User: The target is the protein component of ribonuclease P, the enzyme that trims precursor tRNAs, from Thiodictyon.

Target sequence: MGDAGQFKRVFAKPQRFDGGGFLVVARANGLGRARLGLAISKRCCSRAVDRNKLKRIARESFRARAQRLPAVDVVMLCAPKAKQLTNPELFSGLDRAWQKVLGKIWVDS

Starting 75-residue minibinder: EDELERLMEELGAEGPAAGTRLYRRALEFAKSRGMDPELIEEFRELAAEDPSPESLAFYAMVLLQEYRRWKRENQ

Backbone model:
Amino acid sequence: MGDAGQFKRVFAKPQRFDGGGFLVVARANGLGRARLGLAISKRCCSRAVDRNKLKRIARESFRARAQRLPAVDVVMLCAPKAKQLTNPELFSGLDRAWQKVLGKIWVDS
Amino acid sequence: EDELERLMEELGAEGPAAGTRLYRRALEFAKSRGMDPELIEEFRELAAEDPSPESLAFYAMVLLQEYRRWKRENQ
């Protein structure tokens, strides 16, 4: 962290990424590490066992990438097609989203 | 609809210190417009786990973006 005047508080707008069965929304956090939050509604996925599966897949996918991700906060929401996807397809969608996150330049707030 | 745009502009323009206030306004806005109460509760749980103003500003923006998507799909 350099001069305080050079570290201006510019709020970068959150960026949305298509994660297949998930909507992946991310924003630079300034904390030196990536963090994950999940917001998976009953309306998107009505069965509790299915929601818990989606949460588990999201956490597992994030954990596998956490050390390599930029310092971003990530919120994952359920996309309507999530129920139609197999576990491998759910993971593949997230992997594509992570690659897009890694390809971005993130501006600290 | 004008309130939605106003909230999103304020979140984009103001620093983290306003995040707590703007999150509360965003939550009240979405709830008053009939957004899925279970989704609103998921955001409340996120906020309870990390109530820093920076995180709350982020959660507010995500919530409002999701509200906009939900509104479009229900028209």

Where is the site?

Reply: It spans a sheet bearing target Val25, Gly37, Val75 and Leu77, with loops carrying Phe11 and Ala39 and basic residues including Arg35 and Lys55 nearby. The binder meets it mainly through helices 3 and 4. All structures and binding effects here come from prediction, not laboratory measurement.

User: What does mutating the binder with F43Q/E54F do?

Reply: It is predicted to weaken binding greatly. Binder Phe43 in helix 3 originally rests against target Ala39, while Glu54 in helix 4 has no stable partner. The variant cannot be placed reliably, and neither mutation can be blamed alone.

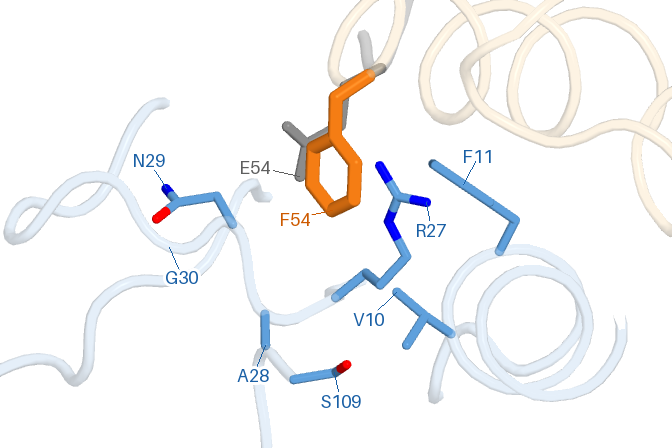
E54F near target Val10, Phe11 and Arg27, with the old side chain gray, the new one orange and target residues blue. Each close-up shows one of several predicted models, with close polar atoms joined by dashes; some don't hold up in repeat predictions, and the text doesn't count them.

User: And E66L, in helix 4?

Reply: It scores below the starting design. Binder Glu66 lies against target Leu77, so leucine looks a natural match, yet the resulting complex is too uncertain to show why it fares worse.

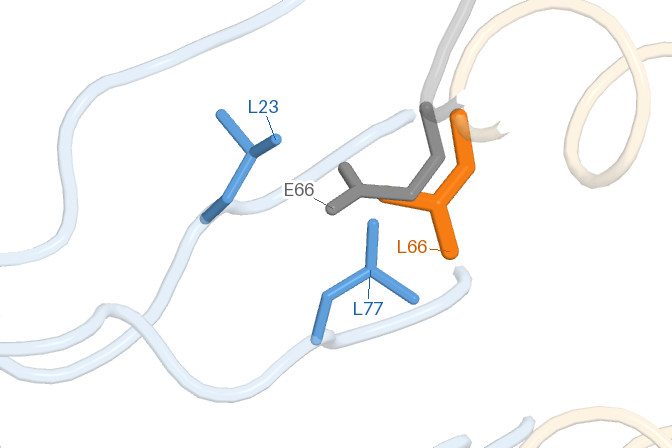
E66L beside target Leu23 and Leu77.

User: What about L46Q/A57K?

Reply: The pair is computed to be unfavorable. In the binder, Gln46 keeps leucine's contact with target Gly37, but Lys57 only grazes target Phe11, which alanine sits against. Binder Ser55 also loses its hydrogen bond to target Arg35. Both mutations put polar groups at nonpolar contacts, so either could be responsible.

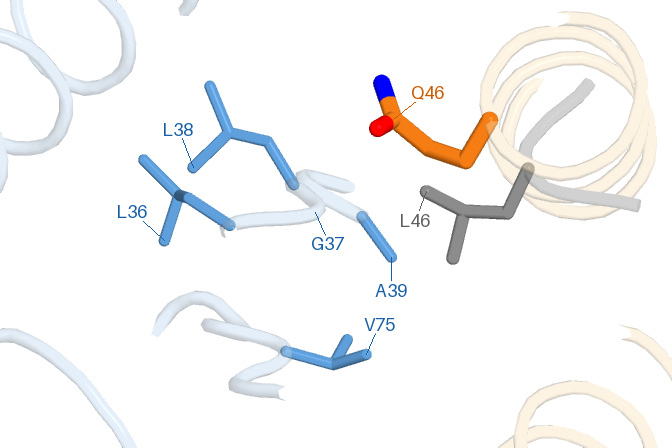
L46Q near target Gly37, Ala39 and Val75.

User: How does G12E fare, in helix 1?

Reply: It is predicted to strengthen binding and becomes the current lead. Binder Gly12 scarcely reaches target Phe11, whereas Glu12 makes a backbone hydrogen bond with it and a salt bridge with target Lys13. Binder Met61 also replaces Pro16 against Phe11. A firmer hold on this loop plausibly explains the gain.

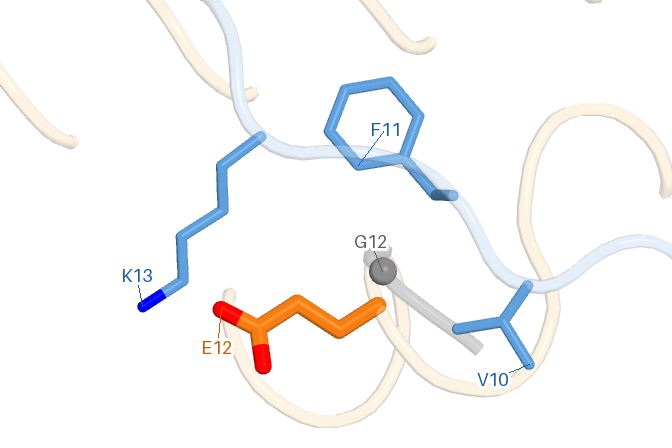
G12E with target Val10, Phe11 and Lys13.

User: What happens with A57L?

Reply: Binding is predicted to weaken. Unlike alanine, binder Leu57 misses target Phe11 and merely brushes target Arg27, and binder Met61 loses Phe11 too. Together with the lysine variant, this suggests little room at this helix 4 position.

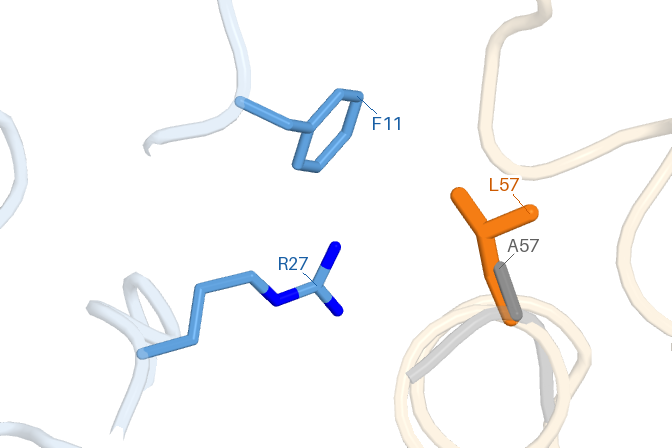
A57L with target Phe11 and Arg27.

User: And S55D, also in helix 4?

Reply: It scores far below the current lead. Binder Ser55 hydrogen-bonds to target Arg35. Aspartate makes that a salt bridge but sits near target Asp73, and binder Asp50 loses its own bridge to Arg35. Repulsion and competition probably outweigh the new pairing.

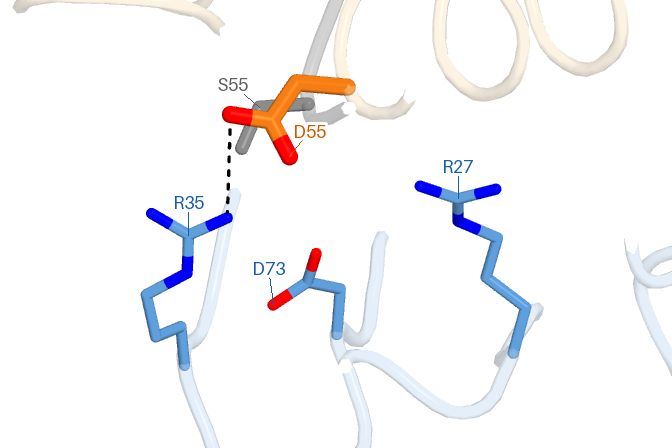
S55D among target Arg27, Arg35 and Asp73.

User: What does L11I/E38D do?

Reply: It is predicted to improve binding, and both mutations join the current lead. Binder Ile11 in helix 1 settles against target Phe11, which leucine hardly reaches. Binder Asp38 in helix 3 still touches target Lys42 but gives up glutamate's salt bridges to Lys42 and Arg51. Elsewhere, binder Glu12 gains packing with Phe11, and Glu54 pairs with target Arg9. Better loop packing may be the reason, but neither mutation is isolated.

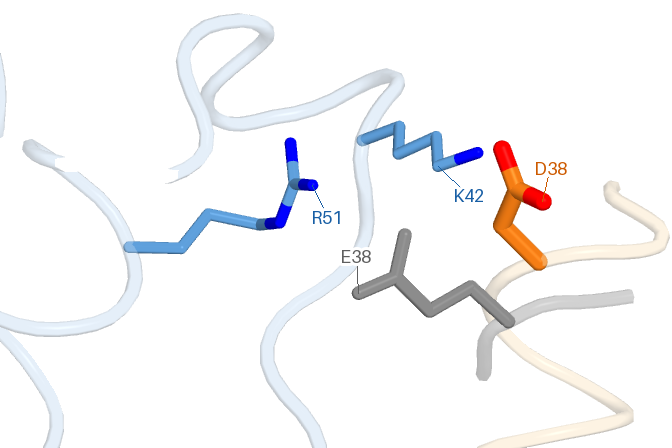
E38D with target Lys42 and Arg51.

User: How about E66F?

Reply: This mutation is computed to be unfavorable. In the current lead, binder Glu66 both touches target Leu77 and forms a salt bridge with target Arg16. Phenylalanine keeps only the Leu77 contact. Since leucine also scores lower here, the charge seems worth more than added hydrophobicity.

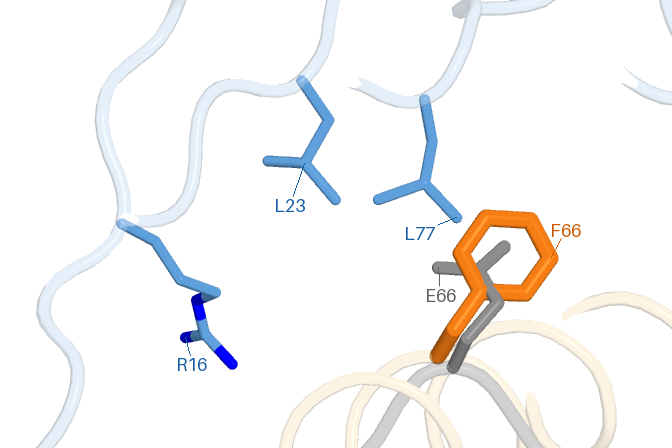
E66F near target Arg16, Leu23 and Leu77.

User: And V62I, in helix 4?

Reply: It scores above the current lead and takes its place. Binder Val62 touches target Val25, while isoleucine reaches Val75 as well. The extra carbon likely fills space over this hydrophobic part of the sheet. Binder Ser55 also gains a hydrogen bond to target Arg27.

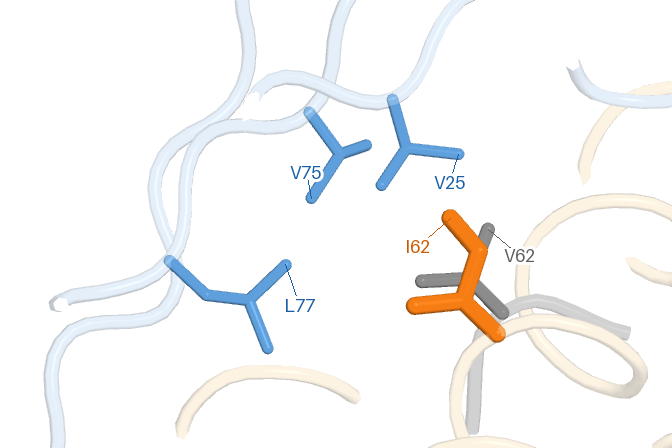
V62I with target Val25, Val75 and Leu77.

User: What comes of E1Q/E54G?

Reply: Predicted binding is about unchanged, so the current lead stays. Binder residue 1 has no lasting target contact either way. Gly54 gives up glutamate's packing and salt bridge with target Arg9 and just skims target Arg27, suggesting that bridge is dispensable.

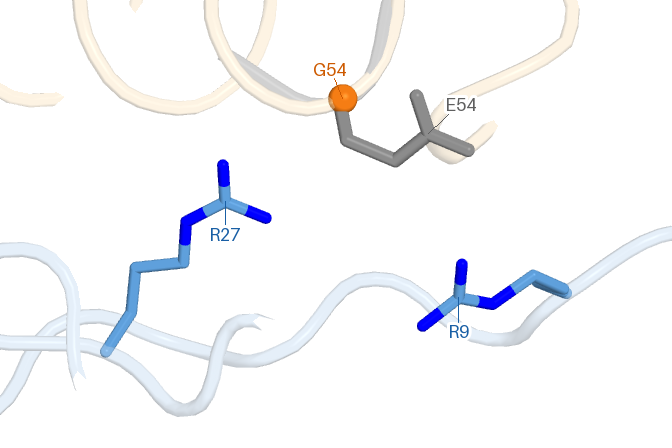
E54G with target Arg9 and Arg27.

User: And R72K?

Reply: It scores about level and is not kept. Neither side chain at this helix 4 position engages the target, and the charge is preserved.

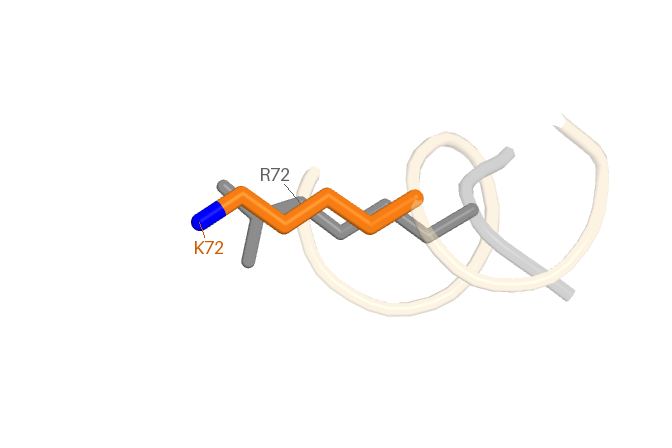
R72K, with no target residue close enough to draw.

User: What about D50Y, in the loop before helix 4?

Reply: It is predicted to impair binding. Binder Asp50 forms a salt bridge with target Arg35, despite lying near target Asp73. Tyrosine leans on Arg35 and hydrogen-bonds to the backbone of target Leu36, but apparently cannot make up for the charge pair. Binder contacts with target Arg9 and Phe11 also thin out.

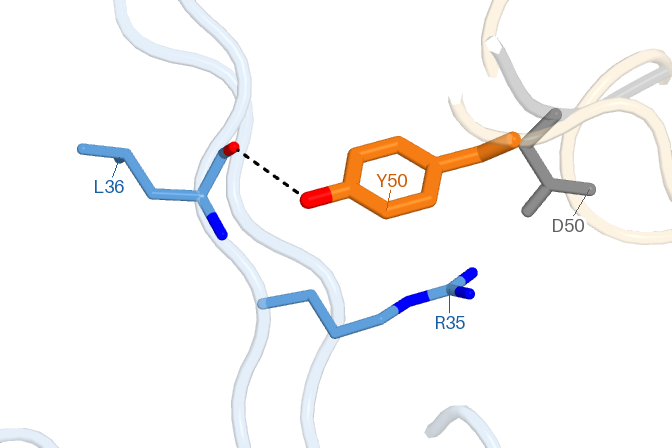
D50Y beside target Arg35 and Leu36.

User: How does E73A compare?

Reply: It is computed to be roughly neutral, leaving the current lead in place. Binder residue 73, late in helix 4, holds no steady target contact as glutamate or alanine.

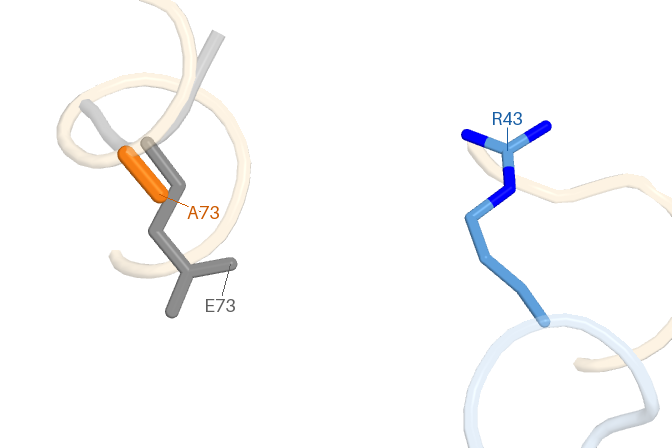
E73A near target Arg43.

User: And E42D, in helix 3?

Reply: This variant scores below the current lead. Binder Glu42 rests on target Ala39 and forms a salt bridge with target Lys55. Aspartate keeps the Ala39 contact but loses the bridge, presumably because it is one carbon shorter.

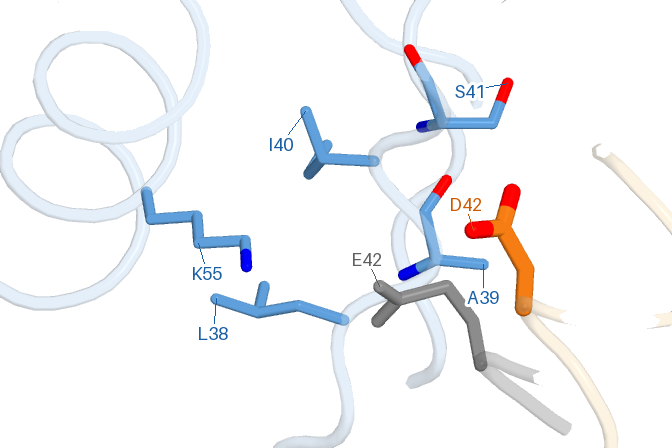
E42D with target Ala39 and Lys55.

User: What about E42F at the same position?

Reply: Binding is predicted to weaken sharply. Phenylalanine cannot replace glutamate's pairing with target Lys55, and its ring may crowd target Ala39, though the model finds no dependable arrangement to confirm that.

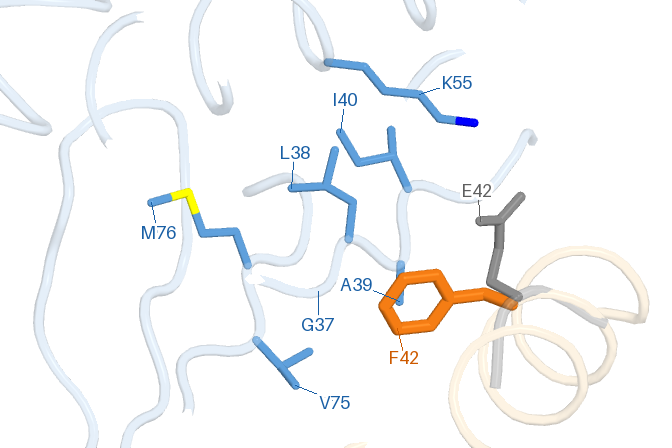
E42F laid onto the earlier design's pose, near target Leu38, Ala39 and Lys55.

User: What does I11L/L46P do?

Reply: It scores far below the current lead. Binder Ile11 normally touches target Phe11, and Leu46 covers target Gly37 and Val75, but the variant's placement is uncertain. Leu11 is tolerated in earlier designs, so proline disrupting helix 3 is the likelier cause, though it is not tested alone.

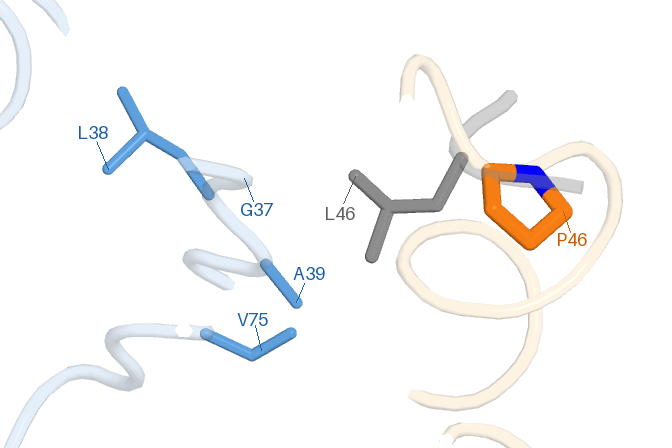
L46P laid onto the earlier design's pose, near target Gly37, Ala39 and Val75.

User: And F58L/R69K, both in helix 4?

Reply: Together they are predicted to impair binding. Binder Phe58 spreads across target Pro14, Val25, Ala26, Arg27, Asp73 and Val75, whereas leucine retains only Pro14 and Arg27. Binder Lys69, like arginine, stays near the positive charge of target Arg16. Losing the broad ring probably matters more, although the mutations come together.

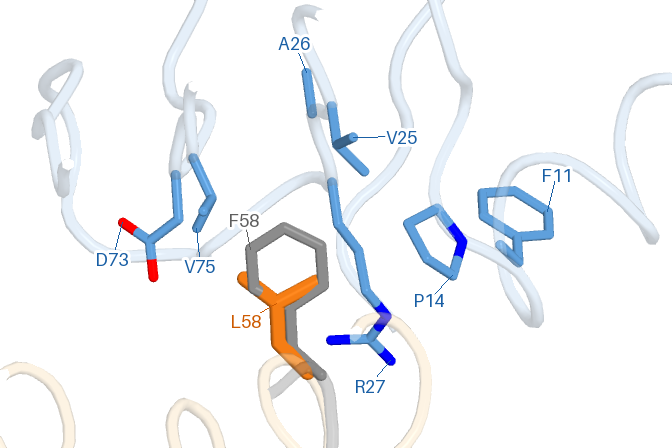
F58L with target Pro14, Val25, Arg27 and Val75.

User: How does E42L fare?

Reply: It is computed to be strongly unfavorable. Binder Leu42 touches target Ile40 and Ser41 as well as Ala39, but the salt bridge to target Lys55 is gone, and binder Leu39 slips off Ala39. Every replacement tried here sacrifices that bridge, and extra packing does not seem to compensate.

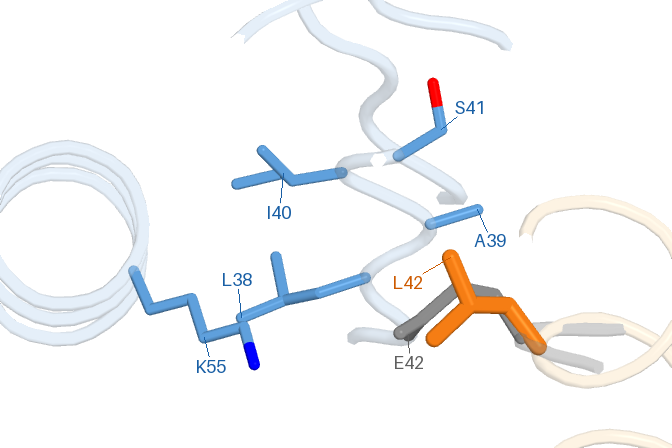
E42L with target Ala39, Ile40, Ser41 and Lys55.

User: What about S55E/Q65H?

Reply: The pair is predicted to weaken binding severely. In the current lead, binder Ser55 hydrogen-bonds to target Arg27 and Arg35, and Gln65 to target Arg16. The variant yields no trustworthy complex. An acid near target Asp73 would echo S55D, but the histidine may contribute too.

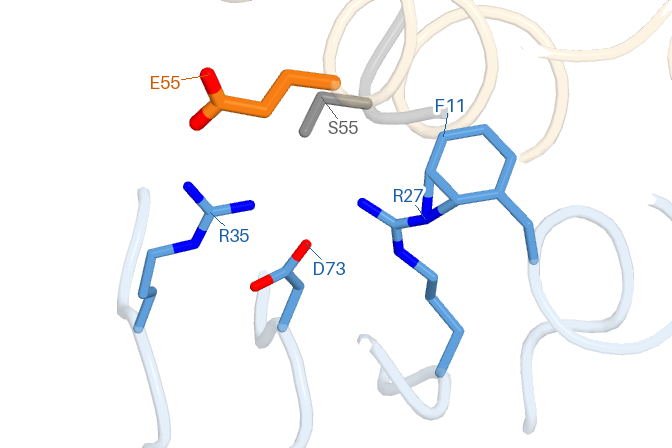
S55E among target Arg27, Arg35 and Asp73.

User: Which design comes out best overall?

Reply: The one carrying L11I/G12E/E38D/V62I. It scores far above the start, and its interface is predicted with confidence.

Final sequence: EDELERLMEEIEAEGPAAGTRLYRRALEFAKSRGMDPDLIEEFRELAAEDPSPESLAFYAMILLQEYRRWKRENQ

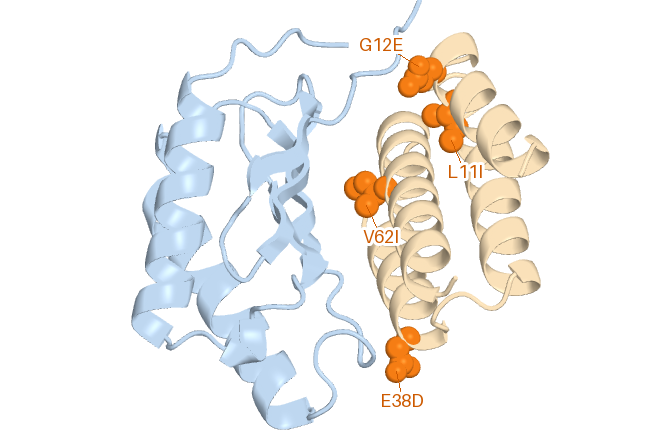
The final complex, with the target pale blue, the binder pale orange and side chains that differ from the start as orange spheres.

User: So what does this target want from a binder?

Reply: The predictions favor hydrophobic coverage of the sheet: a broad ring at binder position 58, isoleucine at 62 over target Val25 and Val75, and probably leucine at 46 and phenylalanine at 43. Around target Phe11, they favor a small binder Ala57 with Glu12 and perhaps Ile11.

Around that core, they favor well-placed acids: binder Glu42, long enough to reach target Lys55, Asp50 for target Arg35, and Glu66 for target Arg16. Binder position 55 appears to need a small, neutral hydrogen-bonding side chain such as serine. Not every salt bridge counts, since those of binder residues 38 and 54 seem expendable, while positions 1, 72 and 73 tolerate the changes tried.

The predictions argue against trading the key acids for hydrophobic groups, enlarging binder residue 57, making 55 acidic beside target Asp73, and probably shrinking 58 or putting proline in helix 3.